# A minibinder against the helices of flagellar FliJ

Target, the flagellar protein FliJ from Planctomycetota: MKSSTERLKSVLKIREAELESAVGLLLLKKSGLHEVMEQLKELKKESASISQEMKSTNGVDESLEPMVHGRYLARLRREVMRLSKEVTGLQETVDVARSKVKSAHGRHGAVKLLITQRQEKELLQEMQKEQRQVDGDSCQRFIANEIRGEVS

Starting binder, 64 residues: MSKETVLRLIAKLKDSLEDEEGSIEFADRLYEALITGEMSADEVAEKLVKFVLRMNGFDDFFFD

Modelled complex:
């Protein structure tokens, strides 16, 4: 019984380490995703700004810089597409890491619950053992009084 | 956990995609507590893990 509870506490330490590792991985993946998402946000802003400039000049002489803006905008849009794919891939790694945290959290909680249940059972057994010892002591005193003969 | 590992995790919490109210402030408080020696690396790691679990809806199994 005590040996079994001690083994569960050893497993709990392992589950704690696994949970800490999973959380660390999640934070690492989230940080990487954030960096790429910020880059993507800046490129989208620039692409939108250039596209708006091109719209503003459509009703005026469009011959001034159409080829320069068009090629630059096309390059920006390709880069936006590339980063969007990278964000999708990084989001998948974040989702996997979150799933690992969920699994590690569940395994840790299951062991903690088992330890709690074992400790409650041990406490109940000790209380029942103490009750029987008290009853035996009362019986012992009763027998001793009868042996002395006449109760005074 | 080592102090160095905890410092890296604090930095990653601050850099996380979820720039929610409190994440940066909480990370700064943990950093200060660790640097000043107010809290040990193990104590800071425990609080960091509890915070991340809470952010993700897993607060039923806090370390005691």
């Amino acid at each position: 019984m005590k040996s079994s509870t001690e083994r569960l506490k050893s497993v709990l330490k392992i589950r704690e380490a696994e949970l800490e590792s999973a959380v660390g991985l999640l934070l690492l993946k989230k940080s990487g995703l954030h960096e790429v998402m910020e880059q993507l946000k800046e490129l989208k802003k620039e692409s939108a700004s250039i596209s708006q400039e091109m719209k503003s000049t459509n009703g005026v002489d469009e011959s001034l810089e159409p080829m320069v803006h068009g090629r630059y905008l096309a390059r920006l849009r390709r880069e936006v597409m590339r980063l969007s794919k990278e964000v999708t891939g990084l989001q998948e790694t974040v989702d996997v890491a979150r799933s690992k945290v969920k699994s590690a959290h569940g395994r840790h909680g299951a062991v903690k619950l088992l330890i709690t249940q074992r400790q409650e059972k041990e406490l109940l057994q000790e209380m029942q053992k103490e009750q029987r010892q008290v009853d035996g002591d009362s019986c012992q005193r009763f027998i001793a009084n009868e042996i002395r003969g006449e109760v005074s | 956990m080592s102090k160095e590992t905890v410092l890296r995790l604090i930095a990653k919490l601050k850099d996380s995609l979820e720039d929610e109210e409190g994440s940066i402030e909480f990370a700064d408080r943990l950093y200060e507590a660790l640097i000043t020696g107010e809290m040990s690396a193990d104590e800071v790691a425990e609080k960091l893990v509890k915070f991340v679990l809470r952010m993700n809806g897993f607060d039923d199994f806090f370390f005691d």

The site lay across two helical stretches of FliJ. One offered the hydrophobic L19, V23 and L27, followed by the more polar K30, S31, H34 and E35. The other carried R98, V101, K102, H105, H108 and K112.

In the starting binder, helix 1 ran past target L27 and K30, helix 3 set V49, V52 and L53 against the hydrophobic patch, and the C-terminal loop followed the second stretch. All structures and binding outcomes here were predicted computationally, and none was measured. Each step mutated the best design so far, called the template, and was compared with it.

## Helices 1 and 3

The first step, V52→I with M55→R in helix 3, underperformed the starting design in silico. Isoleucine met target V23 and L27 just as valine had, while arginine lost methionine's marginal contact with target K30. Crowding at 52 or a positive charge near that lysine could have been responsible, and neither mutation was kept.

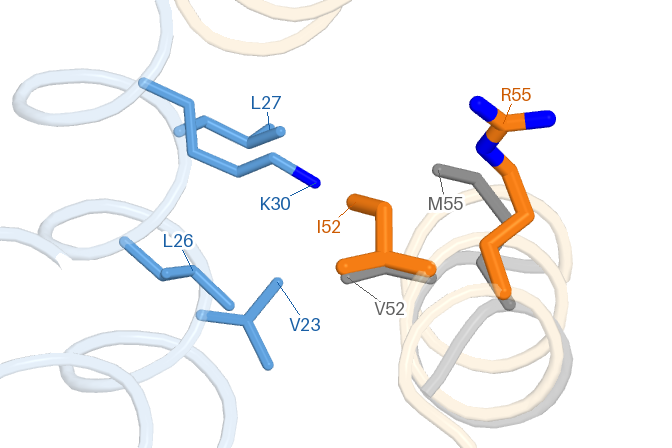
V52→I and M55→R beside target V23, L26, L27 and K30, with old side chains gray, new ones orange and target residues blue. Throughout, dashed lines are the polar contacts of just the one model drawn; the text follows the consensus of the predictions, so the two can differ.

With K12→D and D15→E in helix 1, predicted affinity increased. Position 12 still lay against target L27, and the longer glutamate at 15 settled against target S31, where aspartate had only grazed S31 and H34. Extra reach or less positive charge near target K30 may have helped, although the mutations were not separated. This design became the template.

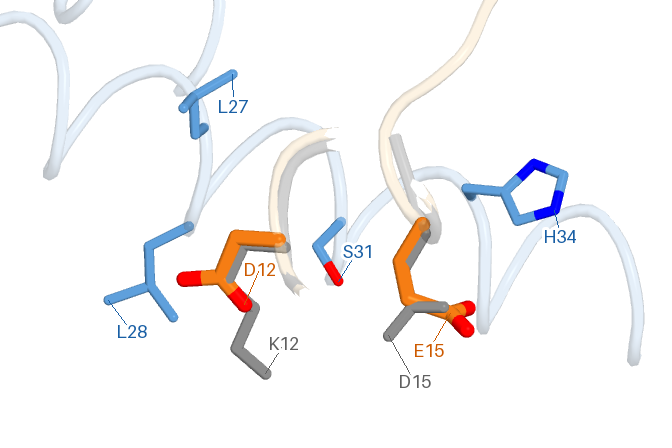
K12→D and D15→E near target L27, L28, S31 and H34.

A45→T, in helix 3, was predicted to be severely damaging. Alanine had made no persistent contact with FliJ, yet the mutant could not be placed reliably, so the contacts do not explain the loss. A β-branched residue may have disturbed the binder's own helix.

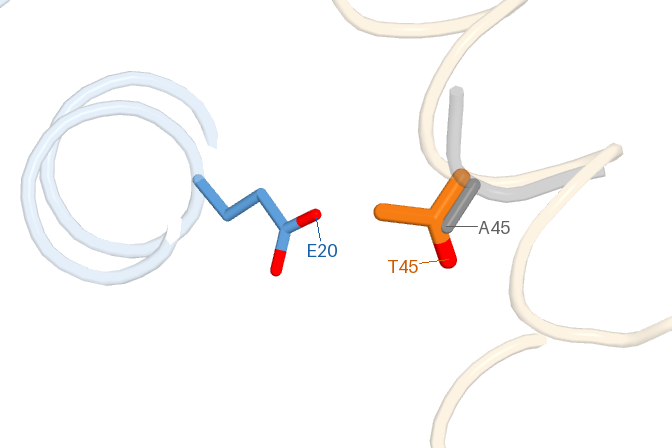
A45→T near target E20, overlaid on the template's pose.

## The C-terminal loop and its neighbours

The loop mutation D59→S was predicted to be tolerated, with essentially no change. Both residues hydrogen-bonded to target H105 through the backbone, which probably explains why the side chain mattered little. The template retained D59.

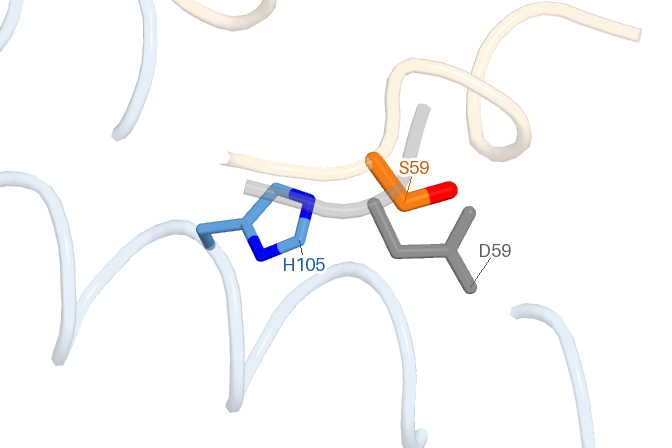
D59→S beside target H105.

Combining D12→E in helix 1 with F62→D in the loop sent computed binding sharply down. In the template, D12 had rested on target L27 and F62 had brushed target H108 and K112. The mutant had no dependable placement, and this step alone could not apportion the loss.

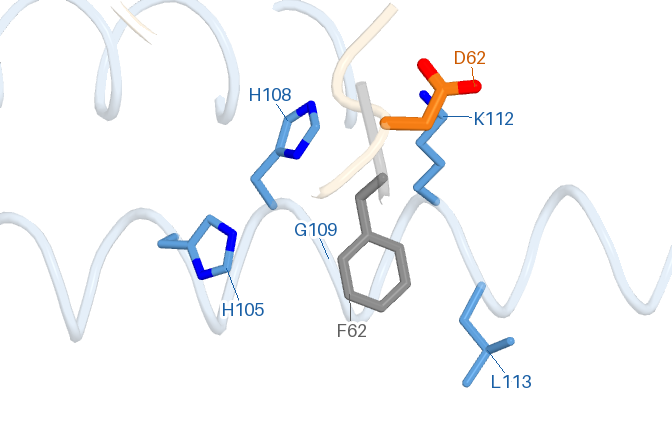
F62→D near target H108, G109, K112 and L113, overlaid on the template's pose.

D59→S together with F62→D was predicted to destabilize the complex greatly. No trustworthy arrangement remained in which to check the backbone bond to target H105. Since D59→S alone had been neutral, F62→D was the likely cause. Despite its light contacts, the ring apparently supplied something that a small carboxylate could not, even near target K112.

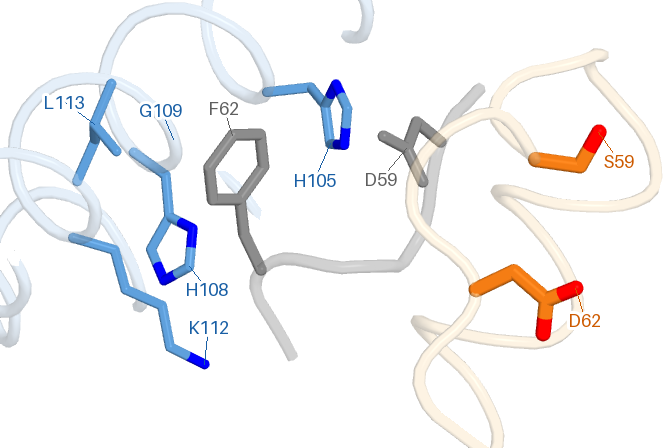
D59→S and F62→D near target H105, H108 and K112, overlaid on the template's pose.

Next came F58→L alone, and predicted affinity decreased steeply. The loop phenylalanine had lain across target V101, K102 and H105, whereas the leucine mutant had no clear binding mode. In this template, at least, the broad ring may have been needed to seat the loop.

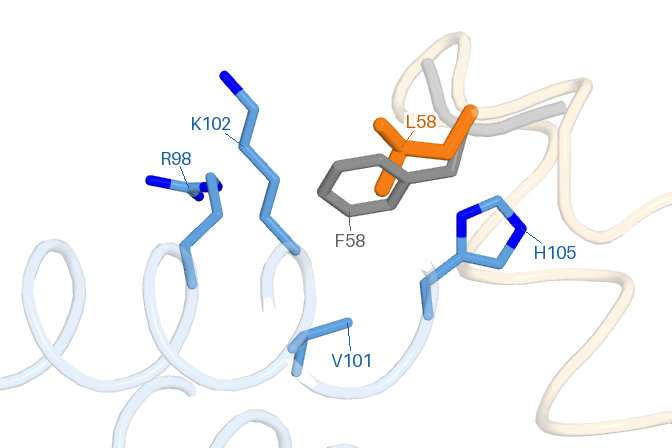
F58→L beside target R98, V101, K102 and H105, overlaid on the template's pose.

M1→R, V49→D, N56→Y and F58→Y, made together, were predicted to be highly damaging. Binder M1 had touched target E20, V49 had covered target L19, E20 and V23, and N56 had hydrogen-bonded to target R98, close to where F58 sat. The mutant's position was uncertain. An aspartate on a hydrophobic patch beside a glutamate is chemically unfavorable, but any of the mutations could have contributed.

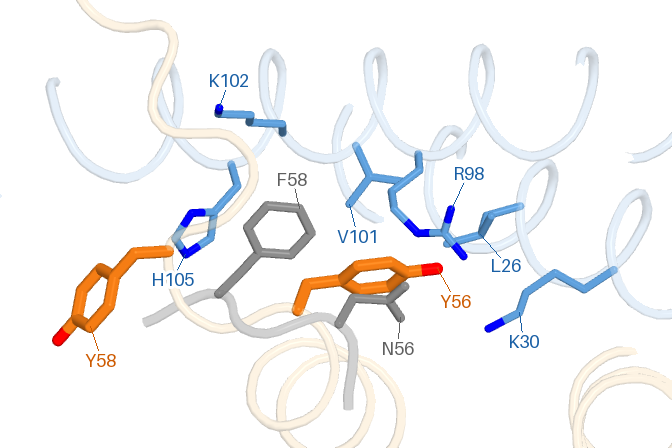
N56→Y and F58→Y near target R98, V101, K102 and H105, overlaid on the template's pose.

## The hydrophobic patch and its flanks

V52→W, in helix 3, underperformed by a wide margin in silico. Valine had fitted against target V23 and L27, and with tryptophan no convincing complex emerged. The indole was probably too large for the space between the helices.

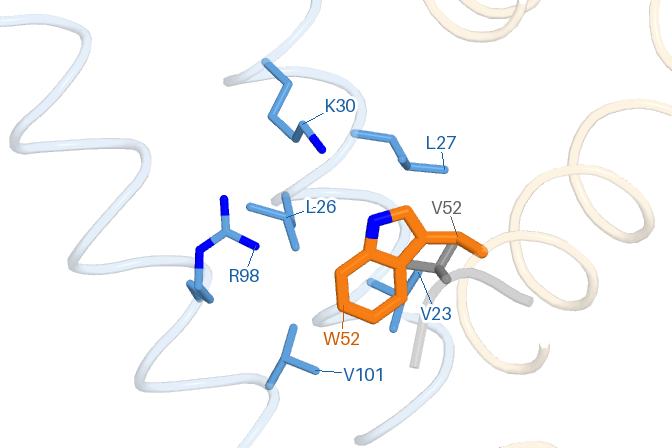
V52→W among target V23, L26, L27, K30, R98 and V101.

One residue along, L53→I brought computed binding far down. Leucine had bridged target L19 and H105, tying the two stretches together, while its isomer left the binder without a reliable orientation. Because the two are the same size, shape seems to have mattered: isoleucine branches closer to the backbone and suits a helix less well.

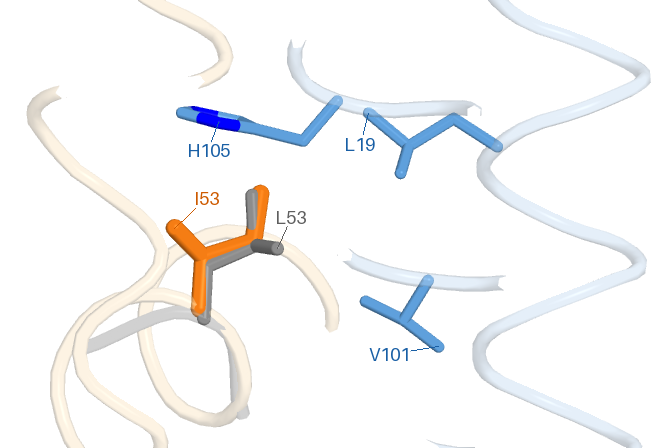
L53→I near target L19, V101 and H105, overlaid on the template's pose.

Pairing the loop mutations F58→L and F62→D was predicted to destabilize the complex severely. This removed both the ring against target V101, K102 and H105 and the ring near target H108 and K112, and the interface became indeterminate. The result agreed with the earlier steps containing either mutation.

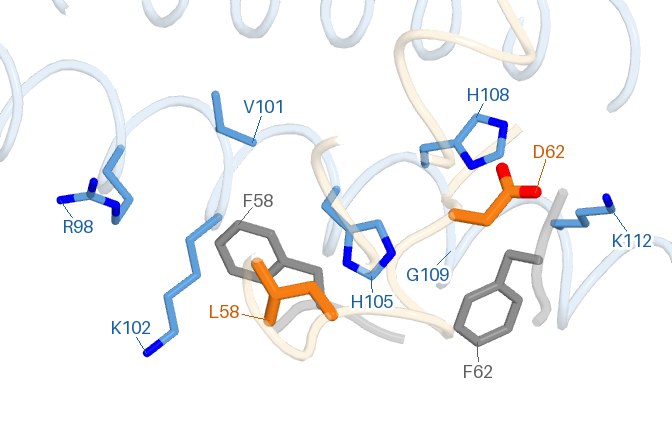
F58→L and F62→D along target V101, K102, H105, H108 and K112, overlaid on the template's pose.

With S16→G in helix 1, predicted affinity decreased drastically. Serine had leaned on target K30, and the glycine mutant could not be positioned with any certainty. Losing that contact or loosening the helix may have been more than this particular template could absorb.

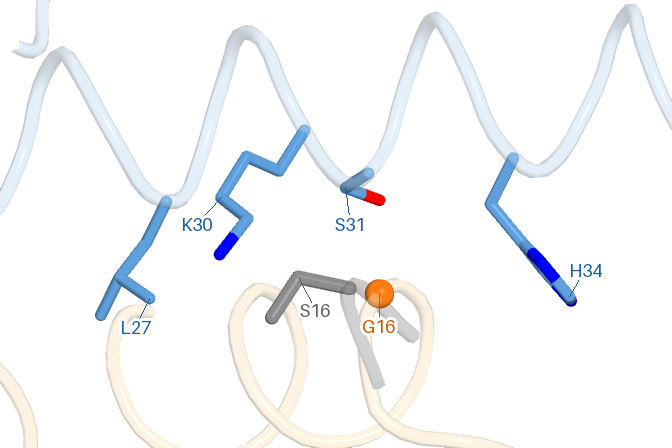
S16→G near target L27, K30, S31 and H34, overlaid on the template's pose.

The combination of M1→D, D12→G, E15→D and F58→Y heavily underperformed in silico. The first three positions had touched target E20, L27 and S31 respectively, and F58 the patch around target K102; the new contacts could not be trusted. Repulsion from E20, a more flexible helix 1 and the added hydroxyl were all plausible causes. Tyrosine at 58 was never tested alone.

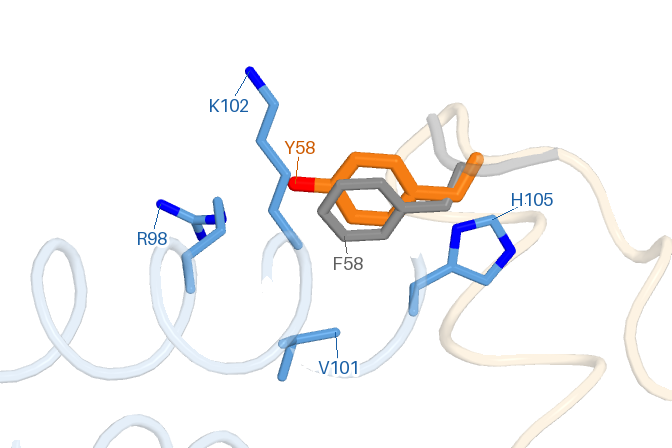
F58→Y beside target R98, V101, K102 and H105.

Back in helix 3, V52→M made computed binding go down, though less than tryptophan had. Methionine kept target V23 and L27 and also reached L26. Elsewhere, binder L9 met target L27 and binder E15 hydrogen-bonded to target S31. These gains do not explain the decline, but all the variants at 52 were consistent with a space best suited to compact valine, which the template kept.

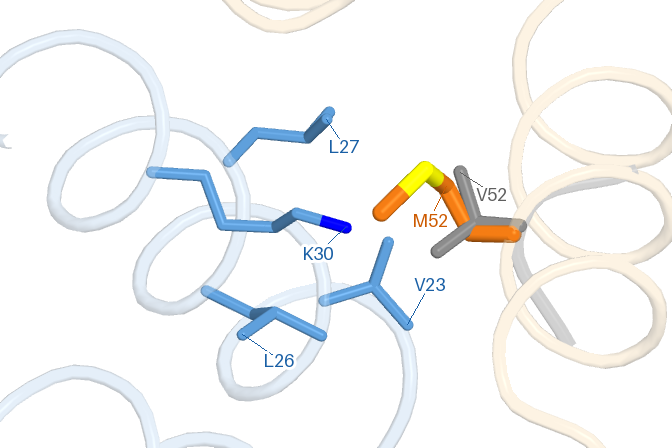
V52→M against target V23, L26, L27 and K30.

## The polar end of the site and the loops

E15→K and S16→G in helix 1, E46→R in helix 3 and F58→L in the C-terminal loop were together predicted to be advantageous. K15 stayed against target S31 and added a salt bridge to target E35, while binder D12 also reached S31. G16 only skimmed target K30, S31 and H34, and position 46 had no lasting target contact before or after. L58 held target K102 and H105 but gave up V101.

S16→G and F58→L had each been very damaging alone in the predictions, so their effects depended on the surrounding sequence. The salt bridge may have compensated, but no variant isolated it. All four mutations entered the template.

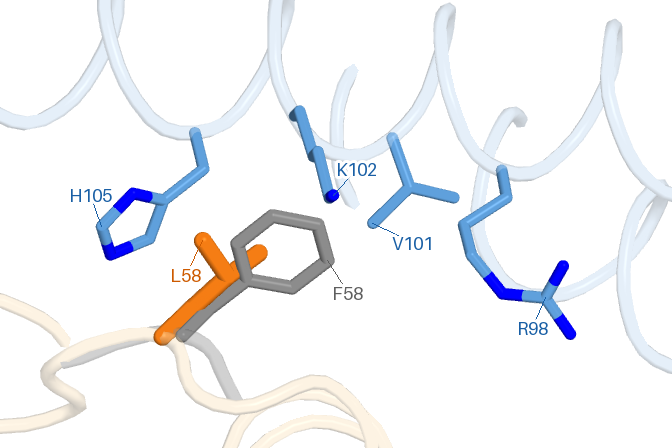
F58→L against target R98, V101, K102 and H105.

E18→S, in the loop after helix 1, was predicted to stabilize the complex further. Glutamate had paired with target K30 in the starting design but had no regular partner in this template. Serine merely grazed target H34, yet binder K15 gained contact with H34, and binder L17 with target L27 and K30. The smaller, neutral residue perhaps let the end of helix 1 settle closer, and it was kept.

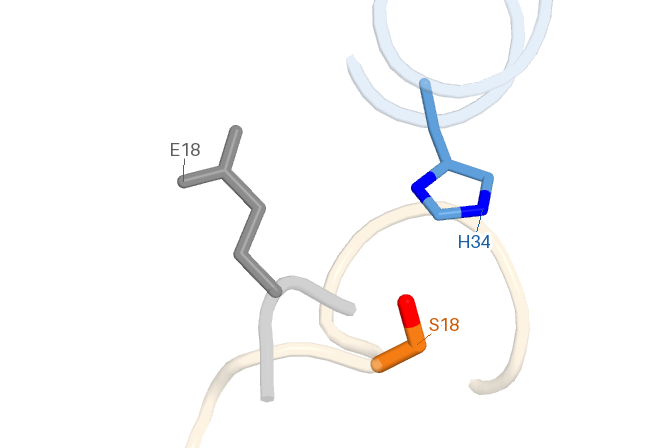
E18→S near target H34, with the earlier binder overlaid on the new pose.

## The interface as a whole

The best design carried K12→D, D15→K (by way of glutamate), S16→G, E18→S, E46→R and F58→L. It far outperformed the starting binder in silico, and its interface was predicted with confidence.

Final binder: MSKETVLRLIADLKKGLSDEEGSIEFADRLYEALITGEMSADEVARKLVKFVLRMNGLDDFFFD

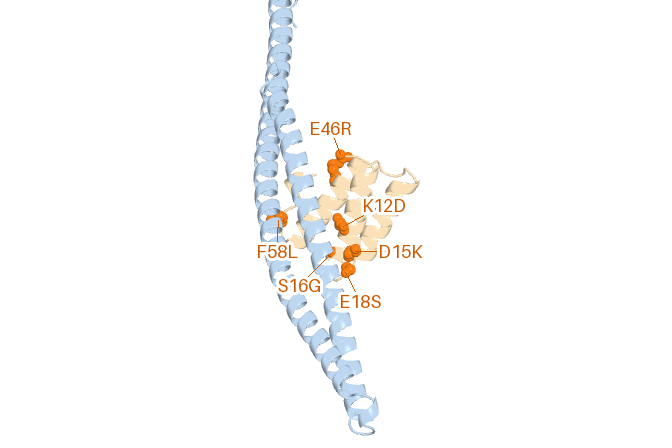
The final complex, with the target pale blue, the binder pale orange and side chains that differ from the start as orange spheres.

The predictions favored a closely fitted aliphatic core on helix 3: V49 and V52 over target L19, V23 and L27, and L53 spanning target L19 and H105. Binder L13, L17 and L48 also gathered around target L27, and N56 hydrogen-bonded to target R98. In the C-terminal loop, they favored hydrophobic side chains, with F62 against target G109, K112 and L113, and F63 against target L19 and H108. Position 58 took phenylalanine or, in the final context, leucine, while 59 contributed through its backbone. At the polar end, the favored combination placed D12 by target S31, K15 opposite target E35 and a small neutral residue at 18.

The predictions argued against enlarging V52, β-branching at 45 or 53, and aspartate at 62 or, less certainly, 49. Glycine at 16 and leucine at 58 were disfavored singly, and were favored only as part of a set with K15 and R46.